# Recognition of a Granulicella DUF3592 domain by an antibody Fv

The target, a DUF3592 domain-containing protein from Granulicella: MNQPRIRCMSFLFGGISKAMRRRKREQKLAAAVQWPTATAKLLKGVLVDKDELAEGTLAQDRQIEFPYYFSLEEGFFSGYVRSTACSEGEARRLEKQVPEGTEVTVRYNPANPDEGCVLVRDNPGLMFGVWEG

The starting Fv, numbered sequentially along each chain: VH: QVQLQQSGAELVRPGASVTLSCKASGYTKGKRFAHWVKQTPVHGLEWIGTIFFRFGAAAYNQKFKGKAILTAGKSSSTAYMELRSLTSEDSAVYYCTGHQKKYGYWGQGTLVTVSA VL: DVVMTQTPLSLPVSLGDQASISCRSSQSLSSSKRKSPVHWYLQKPGQSPNLLIYKGTPQLSGVPDRFSGSGSGTDFTLKISRVEAEDLGVYFCSQPPDFPPTFGGGTKLEIK

Predicted structure:
Amino acid sequence: MNQPRIRCMSFLFGGISKAMRRRKREQKLAAAVQWPTATAKLLKGVLVDKDELAEGTLAQDRQIEFPYYFSLEEGFFSGYVRSTACSEGEARRLEKQVPEGTEVTVRYNPANPDEGCVLVRDNPGLMFGVWEG
Amino acid sequence: QVQLQQSGAELVRPGASVTLSCKASGYTKGKRFAHWVKQTPVHGLEWIGTIFFRFGAAAYNQKFKGKAILTAGKSSSTAYMELRSLTSEDSAVYYCTGHQKKYGYWGQGTLVTVSA
Amino acid sequence: DVVMTQTPLSLPVSLGDQASISCRSSQSLSSSKRKSPVHWYLQKPGQSPNLLIYKGTPQLSGVPDRFSGSGSGTDFTLKISRVEAEDLGVYFCSQPPDFPPTFGGGTKLEIK
Repeated sequence: MNQPRIRCMSFLFGGISKAMRRRKREQKLAAAVQWPTATAKLLKGVLVDKDELAEGTLAQDRQIEFPYYFSLEEGFFSGYVRSTACSEGEARRLEKQVPEGTEVTVRYNPANPDEGCVLVRDNPGLMFGVWEG
Repeated sequence: QVQLQQSGAELVRPGASVTLSCKASGYTKGKRFAHWVKQTPVHGLEWIGTIFFRFGAAAYNQKFKGKAILTAGKSSSTAYMELRSLTSEDSAVYYCTGHQKKYGYWGQGTLVTVSA
Repeated sequence: DVVMTQTPLSLPVSLGDQASISCRSSQSLSSSKRKSPVHWYLQKPGQSPNLLIYKGTPQLSGVPDRFSGSGSGTDFTLKISRVEAEDLGVYFCSQPPDFPPTFGGGTKLEIK
């Protein structure tokens, strides 16, 4: 099977895939409002390409991804949160504003606590967009 | 049952660096994280840091930032700890350890001796 | 960080005695359904530590029923109802809910 035919189908399914990803994210966010909260600590951020669902200008083609961890009775759990879209130049300033160890409120699925969500409403004054864990 | 197998004893000179490894075998639910712990007679058991395999990211005890660098292998079954700029105070037994619900797992320990 | 303070540092006993080891945390430890998230480990000579009590819960599989953990808030206790020779060694408490994980200084259970 040659890659070009697969790529053409990927463009078609990419559009459908984006709509499905957006709907799934919206469903997760709606559910997460009902989830219990925990205080998580951020790890060192990593610069990544902006997700297609994230808002931003053409120059803002990156995000900083911050892994986080938190404790429950069952042990340690982890997830991640991404910054608002930024340029590579802006990323250094954003990282200084959110040093390693910064605490955030996370909502976690009690049935699977590695599935988490960091809501803007739970974290006033932080510059994060809410993304899936 | 999970077993943690650590790399062998190290005899190193001051100022050098050494990398220790810890490989999990058996059922892999414990792949979520591994802790590294230092044991000396003076300080007992000290947490160095935790590697989270999902992201290849680590949390550190502030005391050990800059001394220890934790990483994960590609398969998420092996954890590594690099100890930098070794001094005699780094001579210790180093353990990797983890938990999977009520099952706690400790490696056999790796003796590091820093000697001129 | 949470500091864990163990007492006593050394606990000489005769075989068959009841033994009690105390662990105190610098701040209250709690979970949603349990108040004693403390782990207890035994390190026998020449070995790595082994988990005895998971999050204050007695009766881990393979752990004799003479071991029990209790406590809440800042005060936690490990009890051994009848000490046997295989119980000798150094006991550590640990609090896993807060980061970083911290350990008590150890209690050596030894023959009088």

All structures and binding outcomes here were computed, not measured.

## Around the target's Phe76 and Glu73

The first trial made heavy-chain R32M in CDR-H1, and the variant was predicted to bind less avidly than the starting design. Arg32 had hydrogen-bonded to the backbone of the target's Phe76 and rested against Phe77. Methionine, which cannot donate that bond, kept no lasting contact.

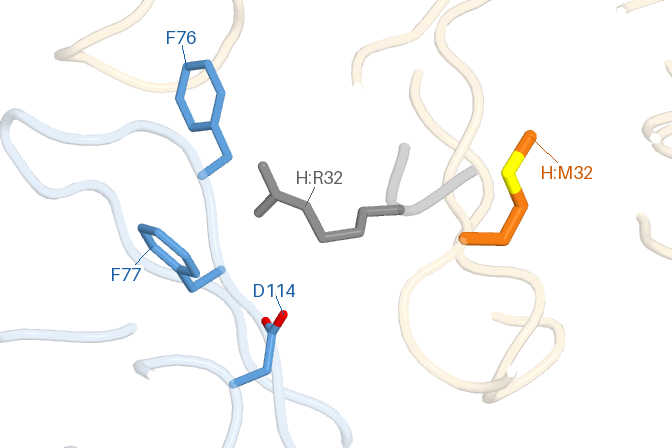
Heavy-chain R32M near the target's Phe76, Phe77 and Asp114, with the old side chain gray, the new one orange and target residues blue. Throughout, dashed lines are the polar contacts of just the one model drawn; the text counts only contacts that most of the models share.

The second trial combined heavy-chain R32M, F33L and A58L with light-chain P101W, and the modelled binding was much worse. The Fv sat differently, with Leu33 against the target's Phe76 and Ser78, and Leu58 against Leu43 and Tyr69. Met32 again lacked arginine's hydrogen bond, and Trp101 found no steady partner.

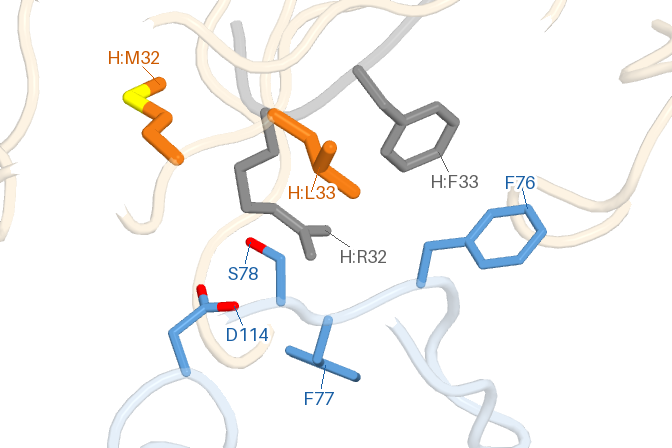
Heavy-chain F33L and R32M beside the target's Phe76, Phe77, Ser78 and Asp114.

With heavy-chain H35L and A58I plus light-chain S32Y and R34K, predicted binding fell steeply. No reliable complex emerged. His35 had lain against the target's Phe76, whereas the other replaced residues had made little or no contact, but the fault could not be assigned to one mutation.

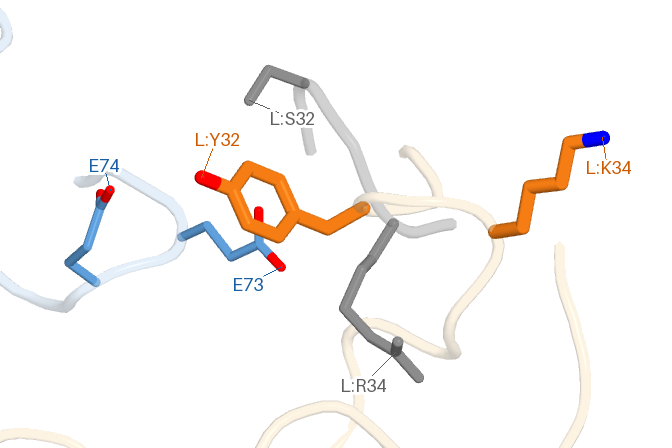
Light-chain S32Y and R34K, laid onto the earlier pose near the target's Glu73 and Glu74.

The predicted effect of light-chain Y54I was neutral, and it was not retained. This framework tyrosine had only grazed the target's Glu73 and Glu74, and isoleucine still brushed Glu73. Although neighboring Lys55 lost its hold on Glu73, the aromatic ring appeared dispensable.

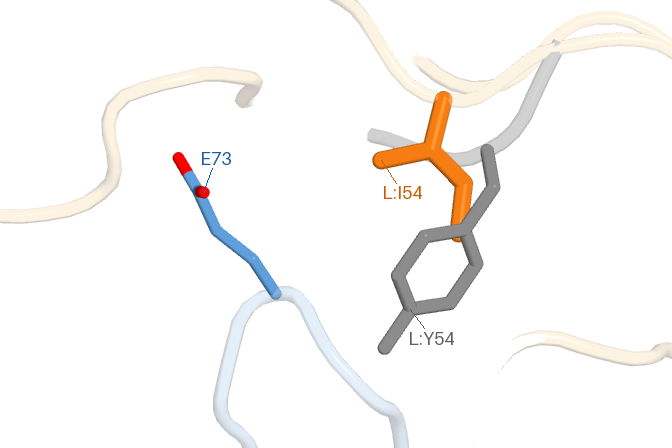
Light-chain Y54I near the target's Glu73, with the old binder laid onto the new pose.

## CDR-H2 and the target's strands

Heavy-chain F55L, together with light-chain R34G, K35H and P96G, severely undermined the modelled interaction. Phe55 had covered the target's Pro67, Ser78, Gly79 and Tyr80, and leucine no longer reached Gly79. The light-chain replacements made no lasting contacts, the pose shifted, and heavy-chain Arg32 lost its backbone hydrogen bond.

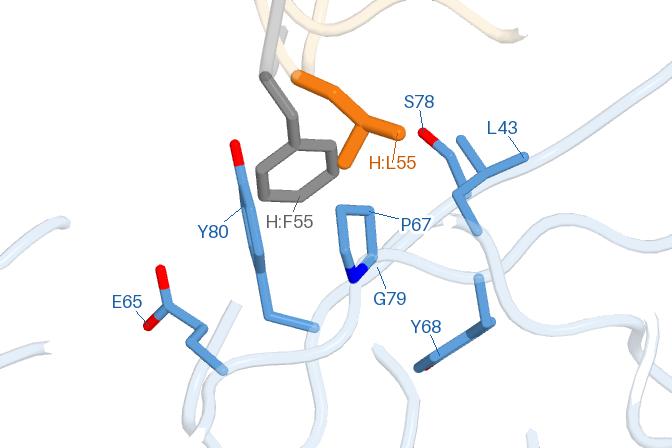
Heavy-chain F55L among the target's Leu43, Pro67, Ser78, Gly79 and Tyr80.

The heavy-chain F52S variant was expected to bind far less avidly than the best design so far, still the starting one. Phe52 had packed against the target's Leu43 and Tyr69, and with serine there was no dependable pose. A small polar side chain probably could not cover this hydrophobic patch.

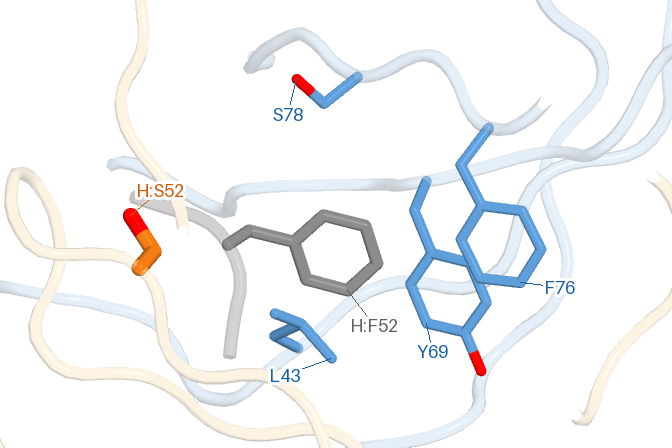
Heavy-chain F52S beside the target's Leu43, Tyr69, Phe76 and Ser78.

The next trial joined heavy-chain A57P to light-chain S32T, Y54F and P96Y, and computed binding was much poorer. At position 57, proline exchanged alanine's contact with the target's Leu43 for one with Val46. Light-chain Phe54 leaned on Glu73 and Glu74, and Tyr96 on Phe76. These gains may not have offset heavy-chain Arg32 losing Phe76 and Phe77.

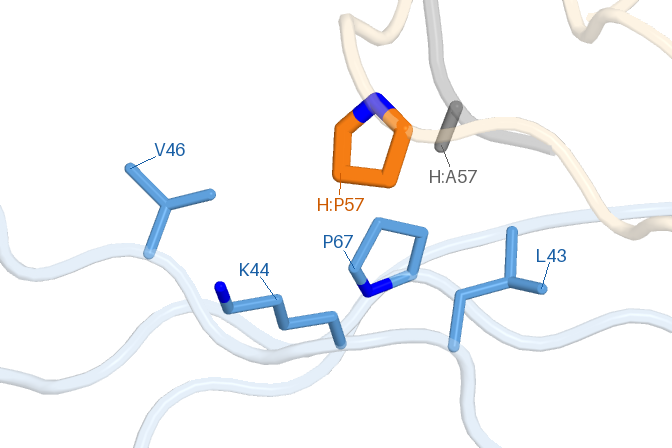
Heavy-chain A57P near the target's Leu43, Lys44, Val46 and Pro67.

With heavy-chain F33R and A57G and light-chain Y54K and P96R, predicted binding dropped sharply. Arg33 hydrogen-bonded to the target's Phe76 backbone and formed a salt bridge with Asp114, while Arg96 bonded through its backbone to Ser71. However, heavy-chain Arg32 let go of Phe76 and Phe77, and Gly57 gave up most of alanine's packing. The new polar contacts may simply have displaced useful ones.

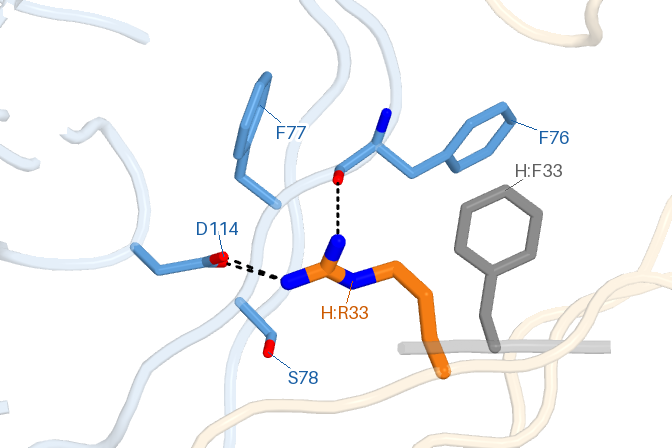
Heavy-chain F33R beside the target's Phe76, Phe77, Ser78 and Asp114.

## CDR-L3 and the adjoining heavy-chain surface

The predicted effect of light-chain F99L was an improvement, and the variant became the best design so far. Leucine kept phenylalanine's contacts with the target's Tyr69 and Phe76 and added Lys41 and Ser71. Heavy-chain Trp47, Thr50 and Phe52 also closed against Phe76, although some contacts elsewhere lapsed. The smaller, branched side chain probably let the target's ring settle more snugly between the chains.

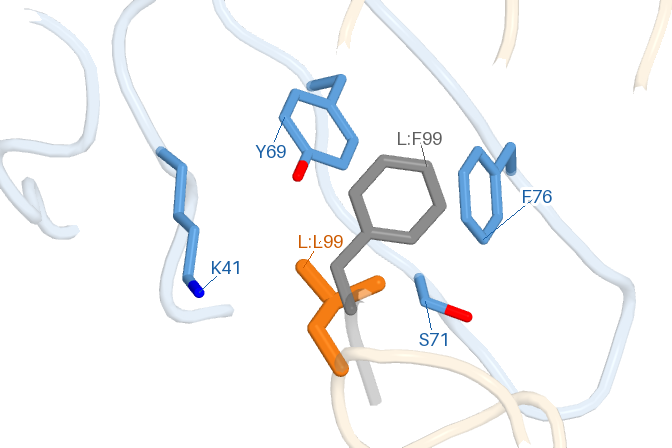
Light-chain F99L among the target's Lys41, Tyr69, Ser71 and Phe76.

Added to that design, heavy-chain R32T, H35M, F52E and F55D badly undermined the predicted interaction. No credible pose remained. The set removed Arg32, which by now also formed a salt bridge with the target's Asp114, and put carboxylates where two rings had covered largely nonpolar surface. Burying those charges would presumably have been costly.

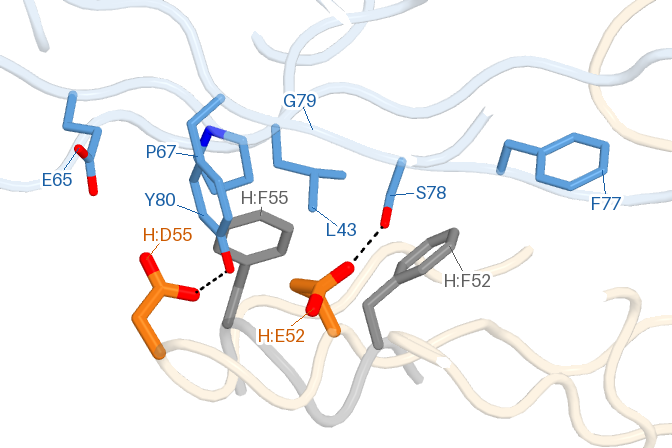
Heavy-chain F52E and F55D near the target's Leu43, Glu65, Pro67, Ser78 and Tyr80.

The heavy-chain R54S variant was likely to bind far less avidly than the best design so far. Arg54 of CDR-H2 had hydrogen-bonded to the target's Ser78 and Asp114 at the start but only skimmed them after light-chain F99L, so its direct contacts did not explain the result. With serine, heavy-chain Arg32, Trp47 and Thr50 lost contacts with Phe76, suggesting an indirect role in seating the Fv.

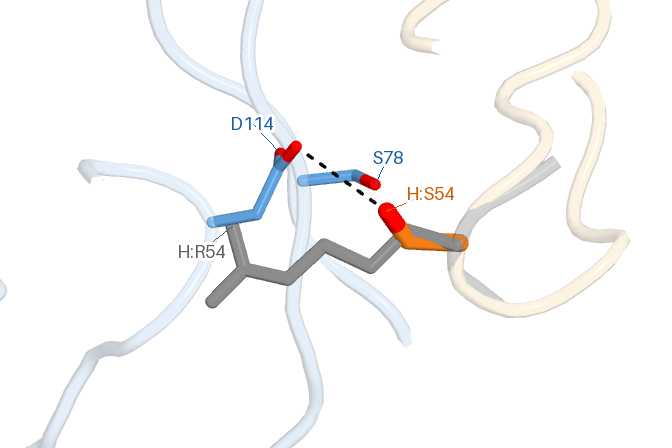
Heavy-chain R54S near the target's Ser78 and Asp114, with the old binder laid onto the new pose.

## The target's Leu72–Gly75 loop and nearby strands

Heavy-chain H99F and K102F, with light-chain K33R and Y54N, gave better predicted binding, and all four were carried forward. Light-chain Lys33 had made no stable contact. In its place, arginine lay along the target's Leu72, Glu73 and Glu74, formed a salt bridge with Glu74, and made hydrogen bonds involving Glu73 and the Pro110 backbone. Light-chain Lys35 also took over from Lys55 in pairing with Glu74.

In CDR-H3, Phe102 replaced an unengaged lysine and packed against the target's Gly75 and Phe76. Heavy-chain Phe99 and light-chain Asn54 gave up their predecessors' contacts with Glu74. Charge pairing and added nonpolar cover plausibly outweighed these losses, though no mutation was tested alone.

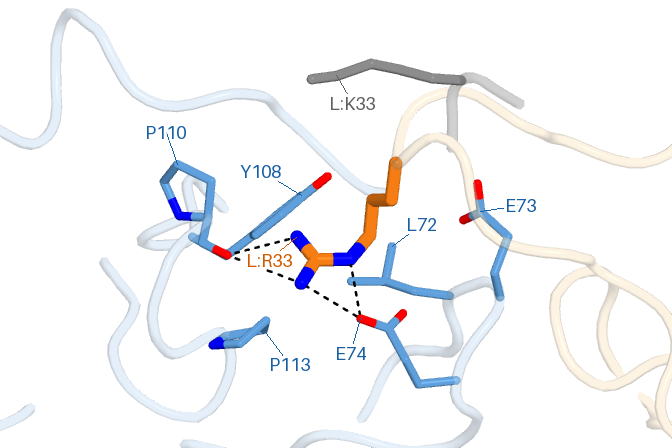
Light-chain K33R beside the target's Leu72, Glu73, Glu74 and Pro110, with the old binder laid onto the new pose.

With heavy-chain F52V and R54I and light-chain R33Y and K35P, expected binding fell far below that of the best design so far. The complex could not be placed with confidence. Both light-chain charges paired with the target's Glu74 had gone, along with heavy-chain Arg54 and the ring spanning Leu43, Tyr69, Phe76 and Ser78. Any of these losses could have contributed.

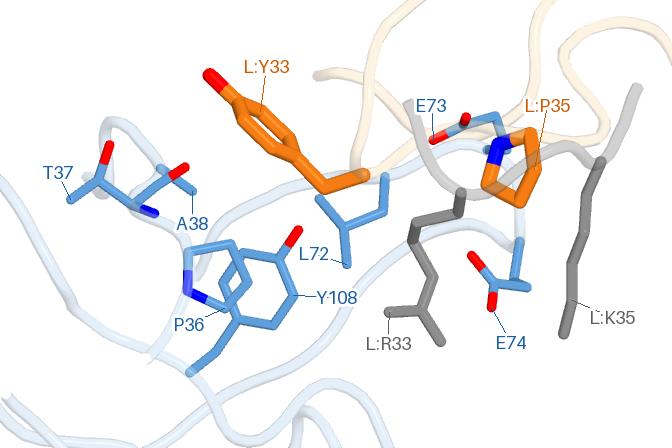
Light-chain R33Y and K35P, laid onto the earlier pose near the target's Leu72, Glu73, Glu74 and Tyr108.

The predicted effect of heavy-chain F55L alone was a large reduction in binding. Leucine still met the target's Pro67 and Tyr80 and gained a backbone hydrogen bond to Tyr80, but again missed Gly79. The pose moved, and heavy-chain Arg32 lost Phe76 and Phe77. A flat ring probably suited the surface over glycine better than a branched side chain did.

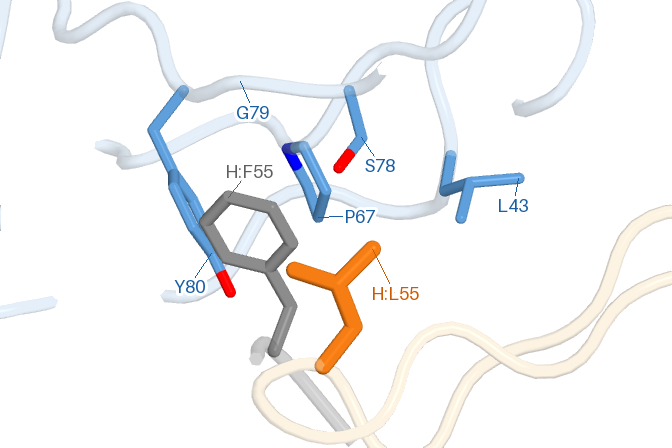
Heavy-chain F55L among the target's Leu43, Pro67, Ser78, Gly79 and Tyr80.

## The whole interface

The best design overall carried heavy-chain H99F and K102F and light-chain K33R, Y54N and F99L. It had a confidently modelled interface and was predicted to bind far better than the start.

Its sequence: VH: QVQLQQSGAELVRPGASVTLSCKASGYTKGKRFAHWVKQTPVHGLEWIGTIFFRFGAAAYNQKFKGKAILTAGKSSSTAYMELRSLTSEDSAVYYCTGFQKFYGYWGQGTLVTVSA VL: DVVMTQTPLSLPVSLGDQASISCRSSQSLSSSRRKSPVHWYLQKPGQSPNLLINKGTPQLSGVPDRFSGSGSGTDFTLKISRVEAEDLGVYFCSQPPDLPPTFGGGTKLEIK

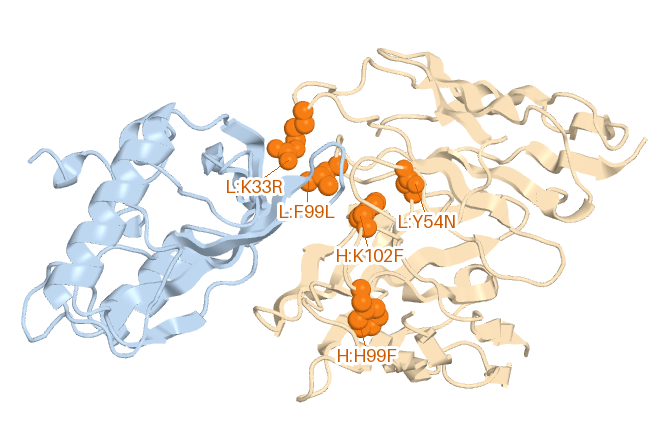
The final complex, with the target pale blue, the binder pale orange and side chains that differed from the start as orange spheres.

The predictions favored enclosing the target's Phe76 with both chains: heavy-chain Phe33, His35, Trp47, Thr50, Phe52 and Phe102, and light-chain Pro101 and Leu99, where leucine outperformed phenylalanine. On the strands they favored aromatic rings, with heavy-chain Phe52 over Leu43 and Tyr69, and Phe55 over Pro67, Gly79 and Tyr80. Arginine was preferred at heavy-chain 32, facing the Phe76 backbone and Asp114, and at heavy-chain 54 despite its light contact. Positive side chains at light-chain 33 and 35 appeared to suit the acidic Glu73–Glu74 loop, on evidence from combined mutations only.

The predictions argued against shrinking the CDR-H2 rings or making them polar, and against replacing either heavy-chain arginine. New contacts were no guarantee of better modelled binding, particularly when heavy-chain Arg32 lost its hydrogen bond to the target's backbone.